The site on this YlxR family protein, from a Deltaproteobacteria bacterium, posed a problem of mixed chemistry. It is largely helical and rich in alanine, with long glutamate and arginine side chains set among the nonpolar ones, so a binder has to cover hydrocarbon while accommodating charges of both signs. The binder here was a nanobody. All structures and effects on binding were computed, and none was measured.

Target sequence: MSVHEPVRTCVGCGARSPQRALVRFVAGPAGLRVDGRRRAPGRGGYLHASPECWRAFARRRGPVRSLRVSPAPAERAALVAALAAAEAERGEG

Starting nanobody: QLQLVESGGGLVQAGGSMRLSCAASRNISNYFMGWHRQAPGKQRELVAKIFDDITYYADSVKGRFTISRDNTKNTVYLQMNSLKVEDTAVYYCAARRTWFEPDYWGQGTQVTVSS

In silico complex, binder last:
């Protein structure tokens, strides 16, 4: 096992992936927010940066175990909207 | 290998409307889809993106342009209203499988807005 690259579970599809293949998000006072530089302290959630995993996350209900919170449907939708905005900023590839 | 073909460009007077289409060679439901444009002498810029029913627009086009998609036809649209001379550009359709991968690009379609 490589100790240089953590393996995390995607909260959309449930598969494990190296952290570099995932987008981190955190729970904050105003709800869930993207942590694109992976600098925010505390527990993180992780998602594959792909349409199907964002769709799956938006549709899930119940707790996000890594964050120990149960986001409301609106909070899930807001995170996906924030991810879409961040993806747009990367669109000049 | 995803192929994208834009259509619907041409000459239009300022204040007019135009609808661009982007036909994809395969199912696009699991792609991030978008429109970009490049004016003469400028860098290519993002115009709009769509993911399911979530849309994003550059500030310069908000309220005037609308992106939409029809997954059953593998087609993305850009409805452009209240066109300005500064909207003159080559418009490109783009698709991305994941944000860690490069975009697939169409060949582009010219839009020319005359005053």
């Amino acid at each position: 096992m490589s100790v240089h690259e953590p393996v995390r579970t995607c909260v959309g599809c449930g598969a494990r992936s190296p952290q570099r293949a995932l987008v981190r998000f955190v729970a904050g006072p105003a709800g869930l927010r993207v942590d694109g530089r992976r600098r925010a302290p505390g527990r993180g959630g992780y998602l594959h940066a792909s349409p199907e995993c964002w769709r799956a996350f938006a549709r899930r209900r119940g707790p996000v175990r890594s964050l120990r919170v149960s986001p409301a449907p609106a909070e899930r939708a807001a995170l996906v909207a924030a991810l879409a905005a961040a993806e747009a900023e990367r669109g000049e590839g | 290998q995803l192929q994208l073909v834009e259509s619907g460009g041409g000459l239009v007077q300022a204040g007019g409307s135009m609808r661009l289409s982007c036909a994809a060679s395969r199912n696009i439901s699991n792609y991030f889809m978008g429109w970009h444009r490049q004016a003469p002498g400028k860098q290519r810029e993002l115009v709009a993106k769509i993911f399911d029913d979530i849309t994003y627009y550059a500030d310069s086009v908000k309220g005037r342009f609308t992106i939409s998609r029809d997954n059953t036809k593998n087609t993305v649209y850009l409805q452009m209203n209240s066109l300005k001379v500064e909207d003159t550009a080559v418009y490109y359709c783009a698709a991305r499988r994941t944000w860690f991968e490069p975009d697939y690009w169409g060949q582009g379609t010219q839009v020319t807005v005359s005053s």

Numbering runs sequentially along each chain rather than by an antibody scheme. In the starting model, the nanobody's F32 (CDR1), F51 (CDR2) and W99 (CDR3) gathered around the target's W54, while polar side chains engaged the target's E52, R55 and E87. This was the first working design, and each variant was compared with the working design of the moment.

N30R was predicted to be a probable impairment. In CDR1, N30 had rested against the target's E52 and hydrogen-bonded to its R55. An arginine could in principle pair with the glutamate, but the variant could not be placed reliably, perhaps because the side chain was too long and brought positive charge near R55. The asparagine stayed.

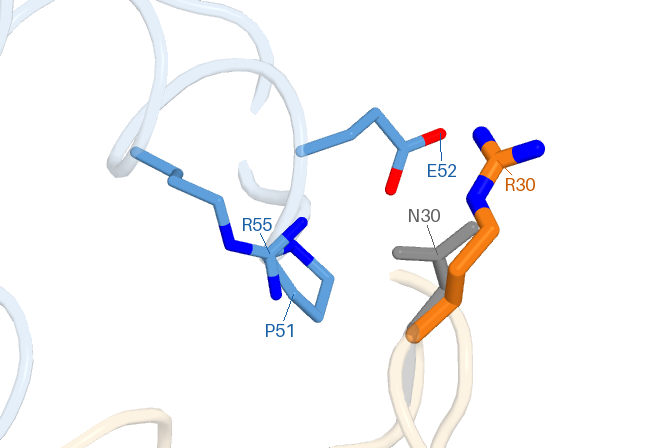
N30R laid onto the earlier design's pose, with the old side chain gray, the new one orange, and target residues P51, E52 and R55 blue. Here and below, any dashes link polar atoms that lie close in one sampled model; the text follows the consensus of the predictions, so the two can differ.

For Y31W, the model expected binding to fall. This CDR1 tyrosine only grazed the target's P51, yet with tryptophan there was no dependable bound structure. So slight a contact does not explain the loss, and the swap was dropped.

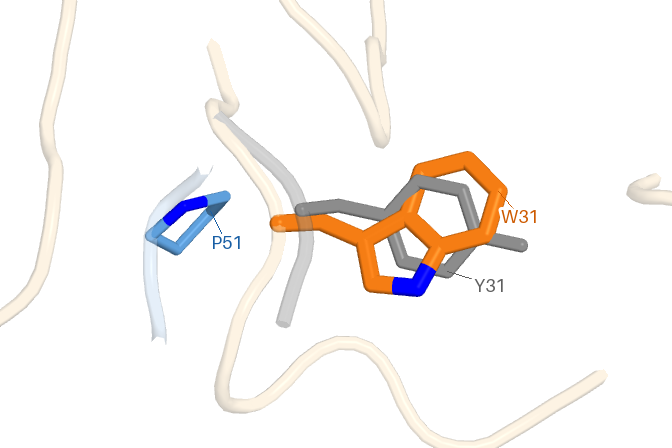
Y31W superimposed on the earlier design's pose, beside target P51.

Y56I was computed to give tighter binding. In CDR2, the isoleucine lay against the target's A88 as the tyrosine had, while the nanobody's framework L46 lost its contact with that alanine. The contacts show no obvious gain, though a compact aliphatic side chain may fit this alanine-rich helix better than a phenol ring. The variant became the working design.

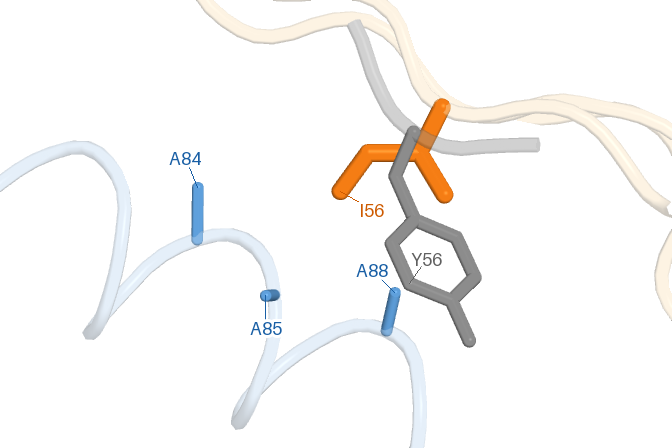
Y56I with target residues A84, A85 and A88.

For the W99L variant, the predicted strength of binding shrank sharply. From CDR3, W99 had reached the target's V23, A49, W54, A86, E87 and R90, with backbone hydrogen bonds to A49 and R90. Leucine gave no trustworthy pose. It is hydrophobic too, but probably cannot span the strand, loop and helices as the broad indole did. W99 was kept.

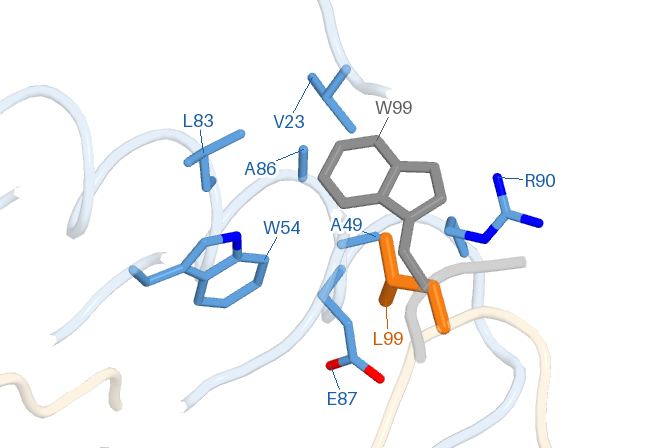
W99L amid target residues V23, A49, W54, L83, A86, E87 and R90.

Taken alone, R96K looked likely, in the model, to bind far less tightly than the working design. R96 in CDR3 had formed a salt bridge with the target's E87, despite lying close to the like charge of its R90. Lysine preserves the charge, yet the complex became uncertain. Its shorter reach or different hydrogen-bonding geometry may have mattered in this background, and arginine stayed.

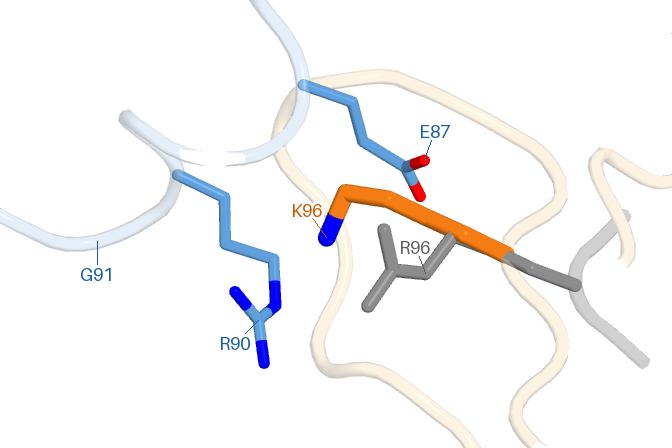
R96K near the target's E87, R90 and G91.

W99M rendered the nanobody a much weaker binder in the prediction. Methionine is flexible and can mould itself to a nonpolar surface, but no convincing arrangement replaced the tryptophan's contacts with the target's V23, A49, W54 and their neighbours. As with leucine, the inference is that hydrophobicity without a large flat ring was insufficient. The working design was unchanged.

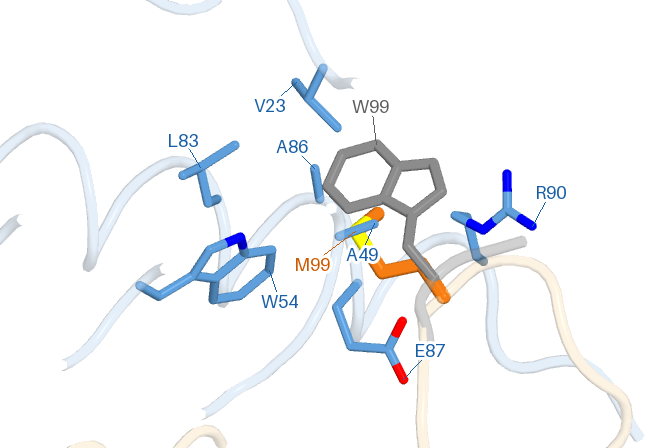
W99M with target residues V23, A49, W54, L83, A86, E87 and R90.

S29K came out of the calculation as a probable impairment, and a large one. S29 in CDR1 had hydrogen-bonded to the target's R55 through its backbone, which lysine could also offer. The variant could not be positioned with confidence, however, possibly because the added positive charge was unwelcome beside that arginine. It was set aside.

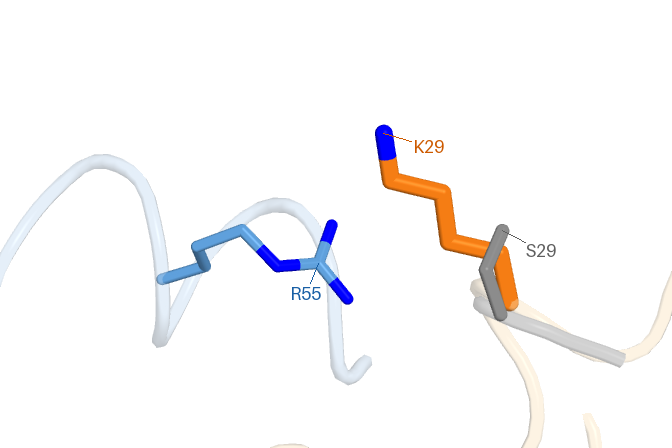
S29K beside the target's R55.

For F51M, the model expected binding to rise substantially. In the working design, this CDR2 phenylalanine touched the target's W54 and A84, whereas methionine lay against its P51 and W54. A flexible thioether chain may settle against the proline and tryptophan rings more comfortably than a rigid phenyl group. M51 was carried forward alongside I56.

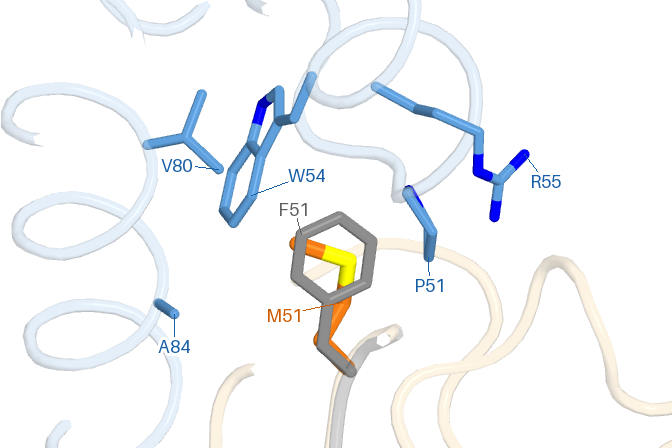
F51M among target residues P51, W54, R55, V80 and A84.

R96K, tried again with M51 present, was computed to leave binding essentially unaltered. This time the lysine retained the salt bridge to the target's E87. The two backgrounds differed only at nanobody position 51, so the better predicted interface may have made the swap easier to absorb, though the contacts do not show how. With nothing gained, R96 remained.

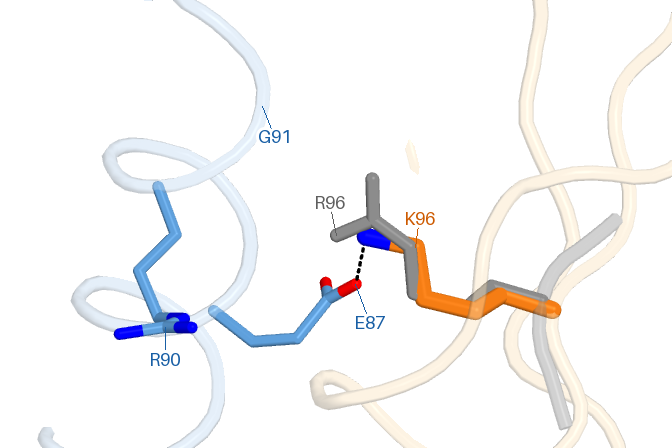
R96K in the M51 background, with target E87, R90 and G91.

For the I54F variant, the modelled strength of binding shrank greatly. I54 in CDR2 had nestled against the target's V80 and A84, one helical turn apart. Phenylalanine gave up both and touched the target's A81 instead, which suggests that the ring could not fit where the branched side chain had sat. Isoleucine was retained.

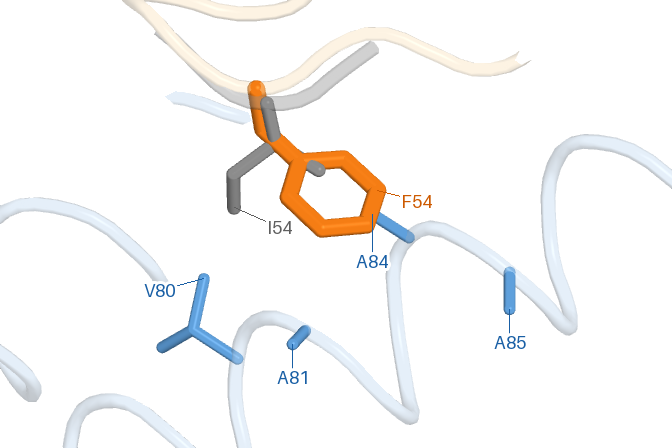
I54F alongside the target's V80, A81, A84 and A85.

On its own, S29I seemed likely, by the prediction, to bind more tightly than the working design. The backbone hydrogen bond to the target's R55 persisted and no new contact appeared, so the cause is unclear. An uncharged, beta-branched residue might steady CDR1 without the repulsion suspected for lysine. I29 joined M51 and I56 in the working design.

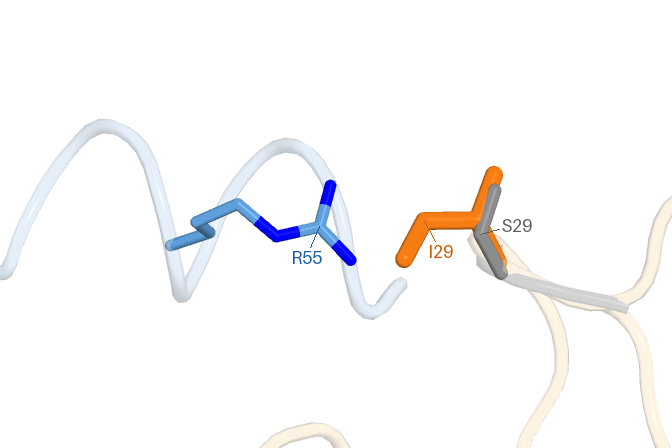
S29I next to target residue R55.

D52Q made the nanobody far less potent in its predicted binding. D52 in CDR2 had formed a salt bridge with the target's R55, and the glutamine variant had no well-defined placement. A longer, neutral amide can still hydrogen-bond but cannot balance an arginine's charge, which probably accounts for the loss. The aspartate stayed.

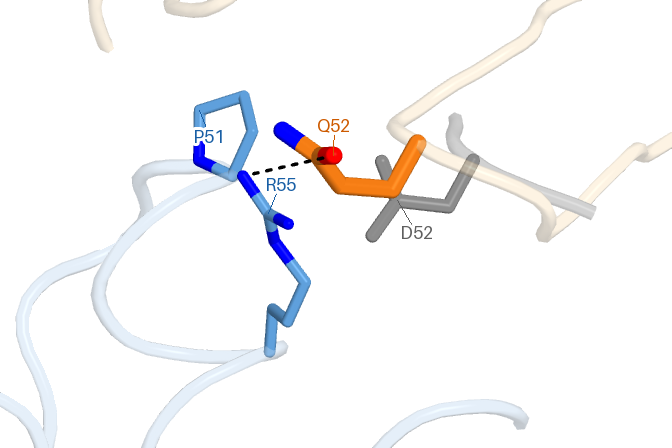
D52Q with the target's P51 and R55.

W99E was modelled as a probable and severe impairment. The tryptophan had covered the target's V23, A49, W54, A86, E87 and R90, and no reliable complex emerged without it. Glutamate might have paired with the target's R90, but like leucine and methionine it lacks the broad ring, and it also brings a charge to nonpolar surface near E87. The swap was discarded.

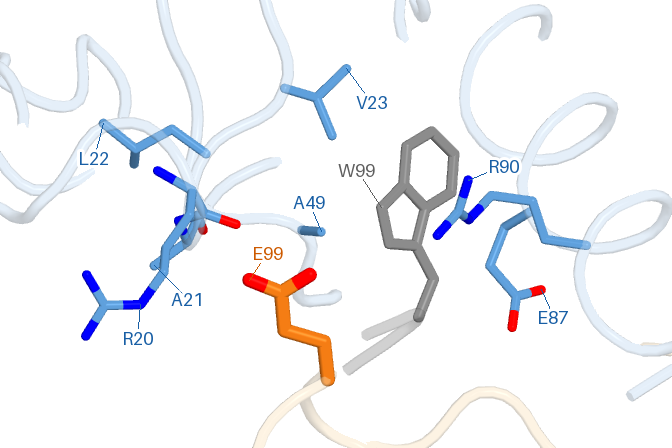
W99E laid onto the earlier design's pose, with target R20, A21, L22, V23, A49, E87 and R90.

For N30F, the model expected binding to fall steeply. A phenyl ring cannot reproduce the asparagine's hydrogen bond to the target's R55, and the bound arrangement was left in doubt. Together with the arginine result, this suggested that the space by the target's E52 and R55 suits a small, neutral, polar side chain. N30 was kept.

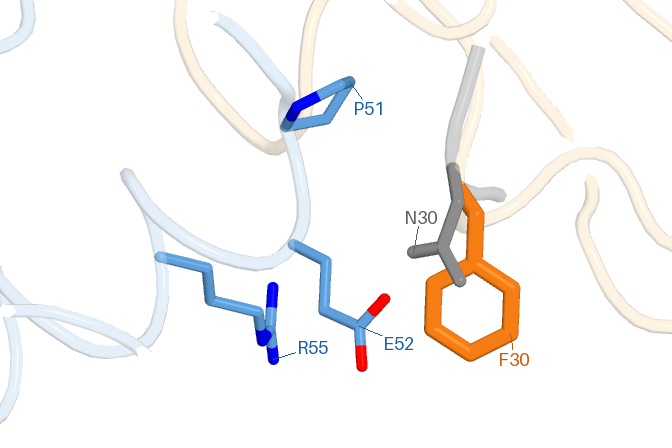
N30F near target residues P51, E52 and R55.

R96L was computed to give much weaker binding. Leucine cannot form the salt bridge to the target's E87, and the model found no secure pose. Since lysine had been tolerated once M51 was present, positive charge appeared to be needed here, although the earlier lysine variant showed that it was not always enough. Arginine remained.

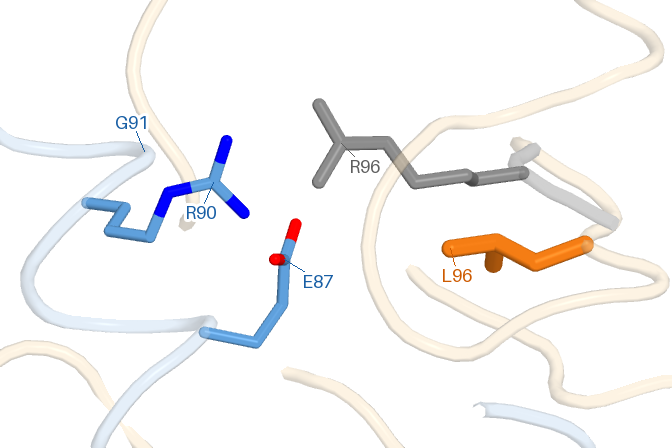
R96L beside target E87, R90 and G91.

For the K49A variant, the expected strength of binding shrank markedly. K49 in CDR2 had paired with the target's E87 and leaned on its A88. Alanine removes both the charge and most of the chain, and the variant could not be placed dependably. The nanobody's R96 apparently could not compensate, though the swap does not separate lost charge from lost packing. Lysine stayed.

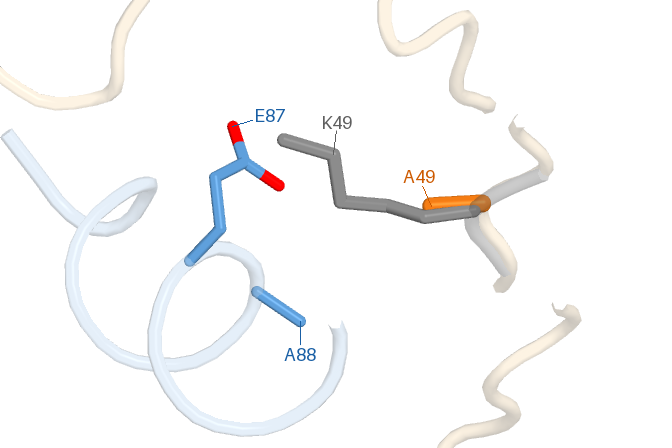
K49A superimposed on the earlier design's pose, with the target's E87 and A88.

Taken alone, F100Y was predicted to bind about as tightly as the working design. F100 in CDR3 had contacted the target's A21, L22, V23, A49 and R90. Tyrosine stayed against A21, A49 and R90, but traded the packing with L22 and V23 for a hydrogen bond to the L22 backbone. The exchange seems to have been roughly even, and phenylalanine was kept.

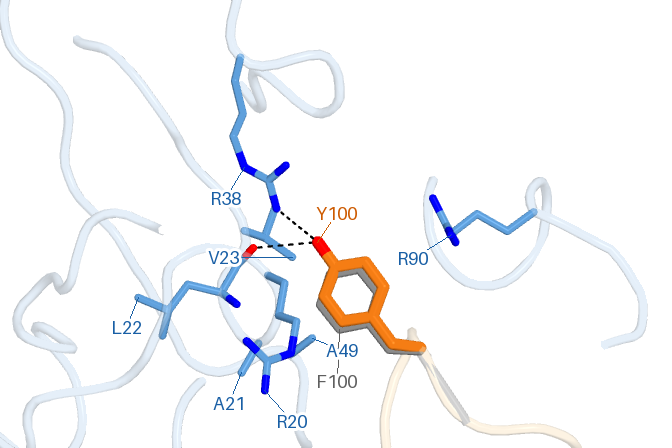
F100Y among target residues R20, A21, L22, V23, R38, A49 and R90.

F100R left the nanobody much less potent at binding, according to the model. Arginine hydrogen-bonded to the target's backbone at R20 and L22, and the nanobody's K49 gained packing against the target's E87. However, the ring's contacts were gone, and the new charge sat close to the target's R38 and R90. Lost packing and repulsion probably outweighed the gains, and the swap was not adopted.

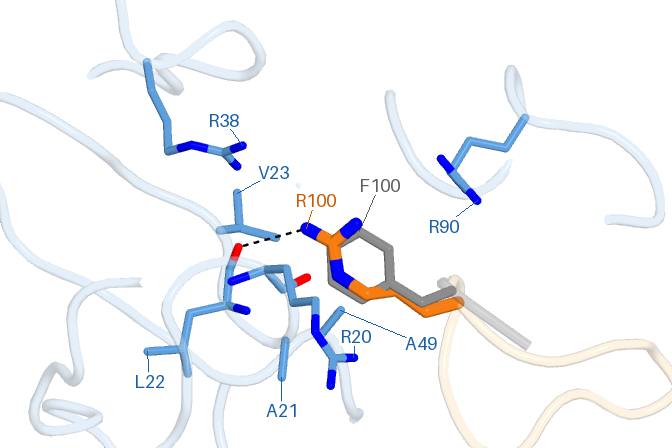
F100R with the target's R20, A21, L22, V23, R38, A49 and R90.

The best design overall therefore carried S29I, F51M and Y56I. It had a confidently modelled interface and was predicted to bind far better than the starting nanobody.

Final nanobody: QLQLVESGGGLVQAGGSMRLSCAASRNIINYFMGWHRQAPGKQRELVAKIMDDITIYADSVKGRFTISRDNTKNTVYLQMNSLKVEDTAVYYCAARRTWFEPDYWGQGTQVTVSS

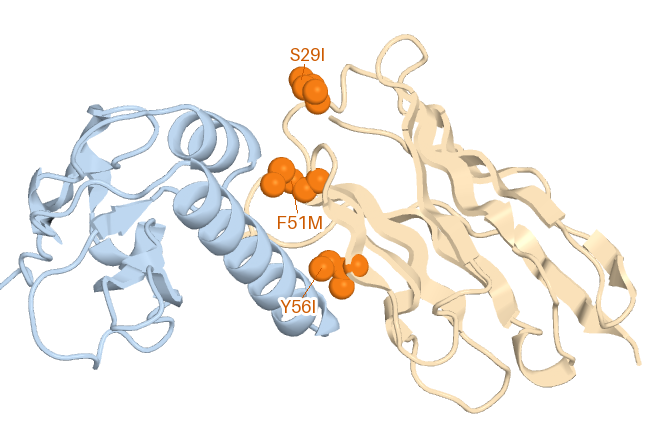
The whole final complex, with the target pale blue, the nanobody pale orange, and the side chains changed by S29I, F51M and Y56I as orange spheres.

The predictions favored aromatic rings in CDR3 and aliphatic side chains on the nonpolar face of CDR2. Nanobody position 99 did best with tryptophan, spanning the target's V23, A49, W54 and the helix around E87, while position 100 accepted phenylalanine or tyrosine. The nanobody's F32 also made broad contact but was never varied. In CDR2, the preferences were methionine at 51 against the target's P51 and W54, and isoleucine at 54 and 56 along its helix from V80 to A88. The aromatic alternative fared worse at each of those positions.

Around that core, the predictions favored a partner for each central charge. The target's E87 was met by the nanobody's K49 and by a cation at 96, most dependably arginine. The target's R55 was met by the nanobody's D52, the small amide of N30 and the backbone at 29, where isoleucine did best, and the target's E52 paired with the untested nanobody R97. The things to avoid in a binder, by these predictions, were neutralizing positions 49, 52 or 96, enlarging 30, giving up the rings at 99 or 100, and adding positive charge at 29, 30 or 100, close to the target's arginines.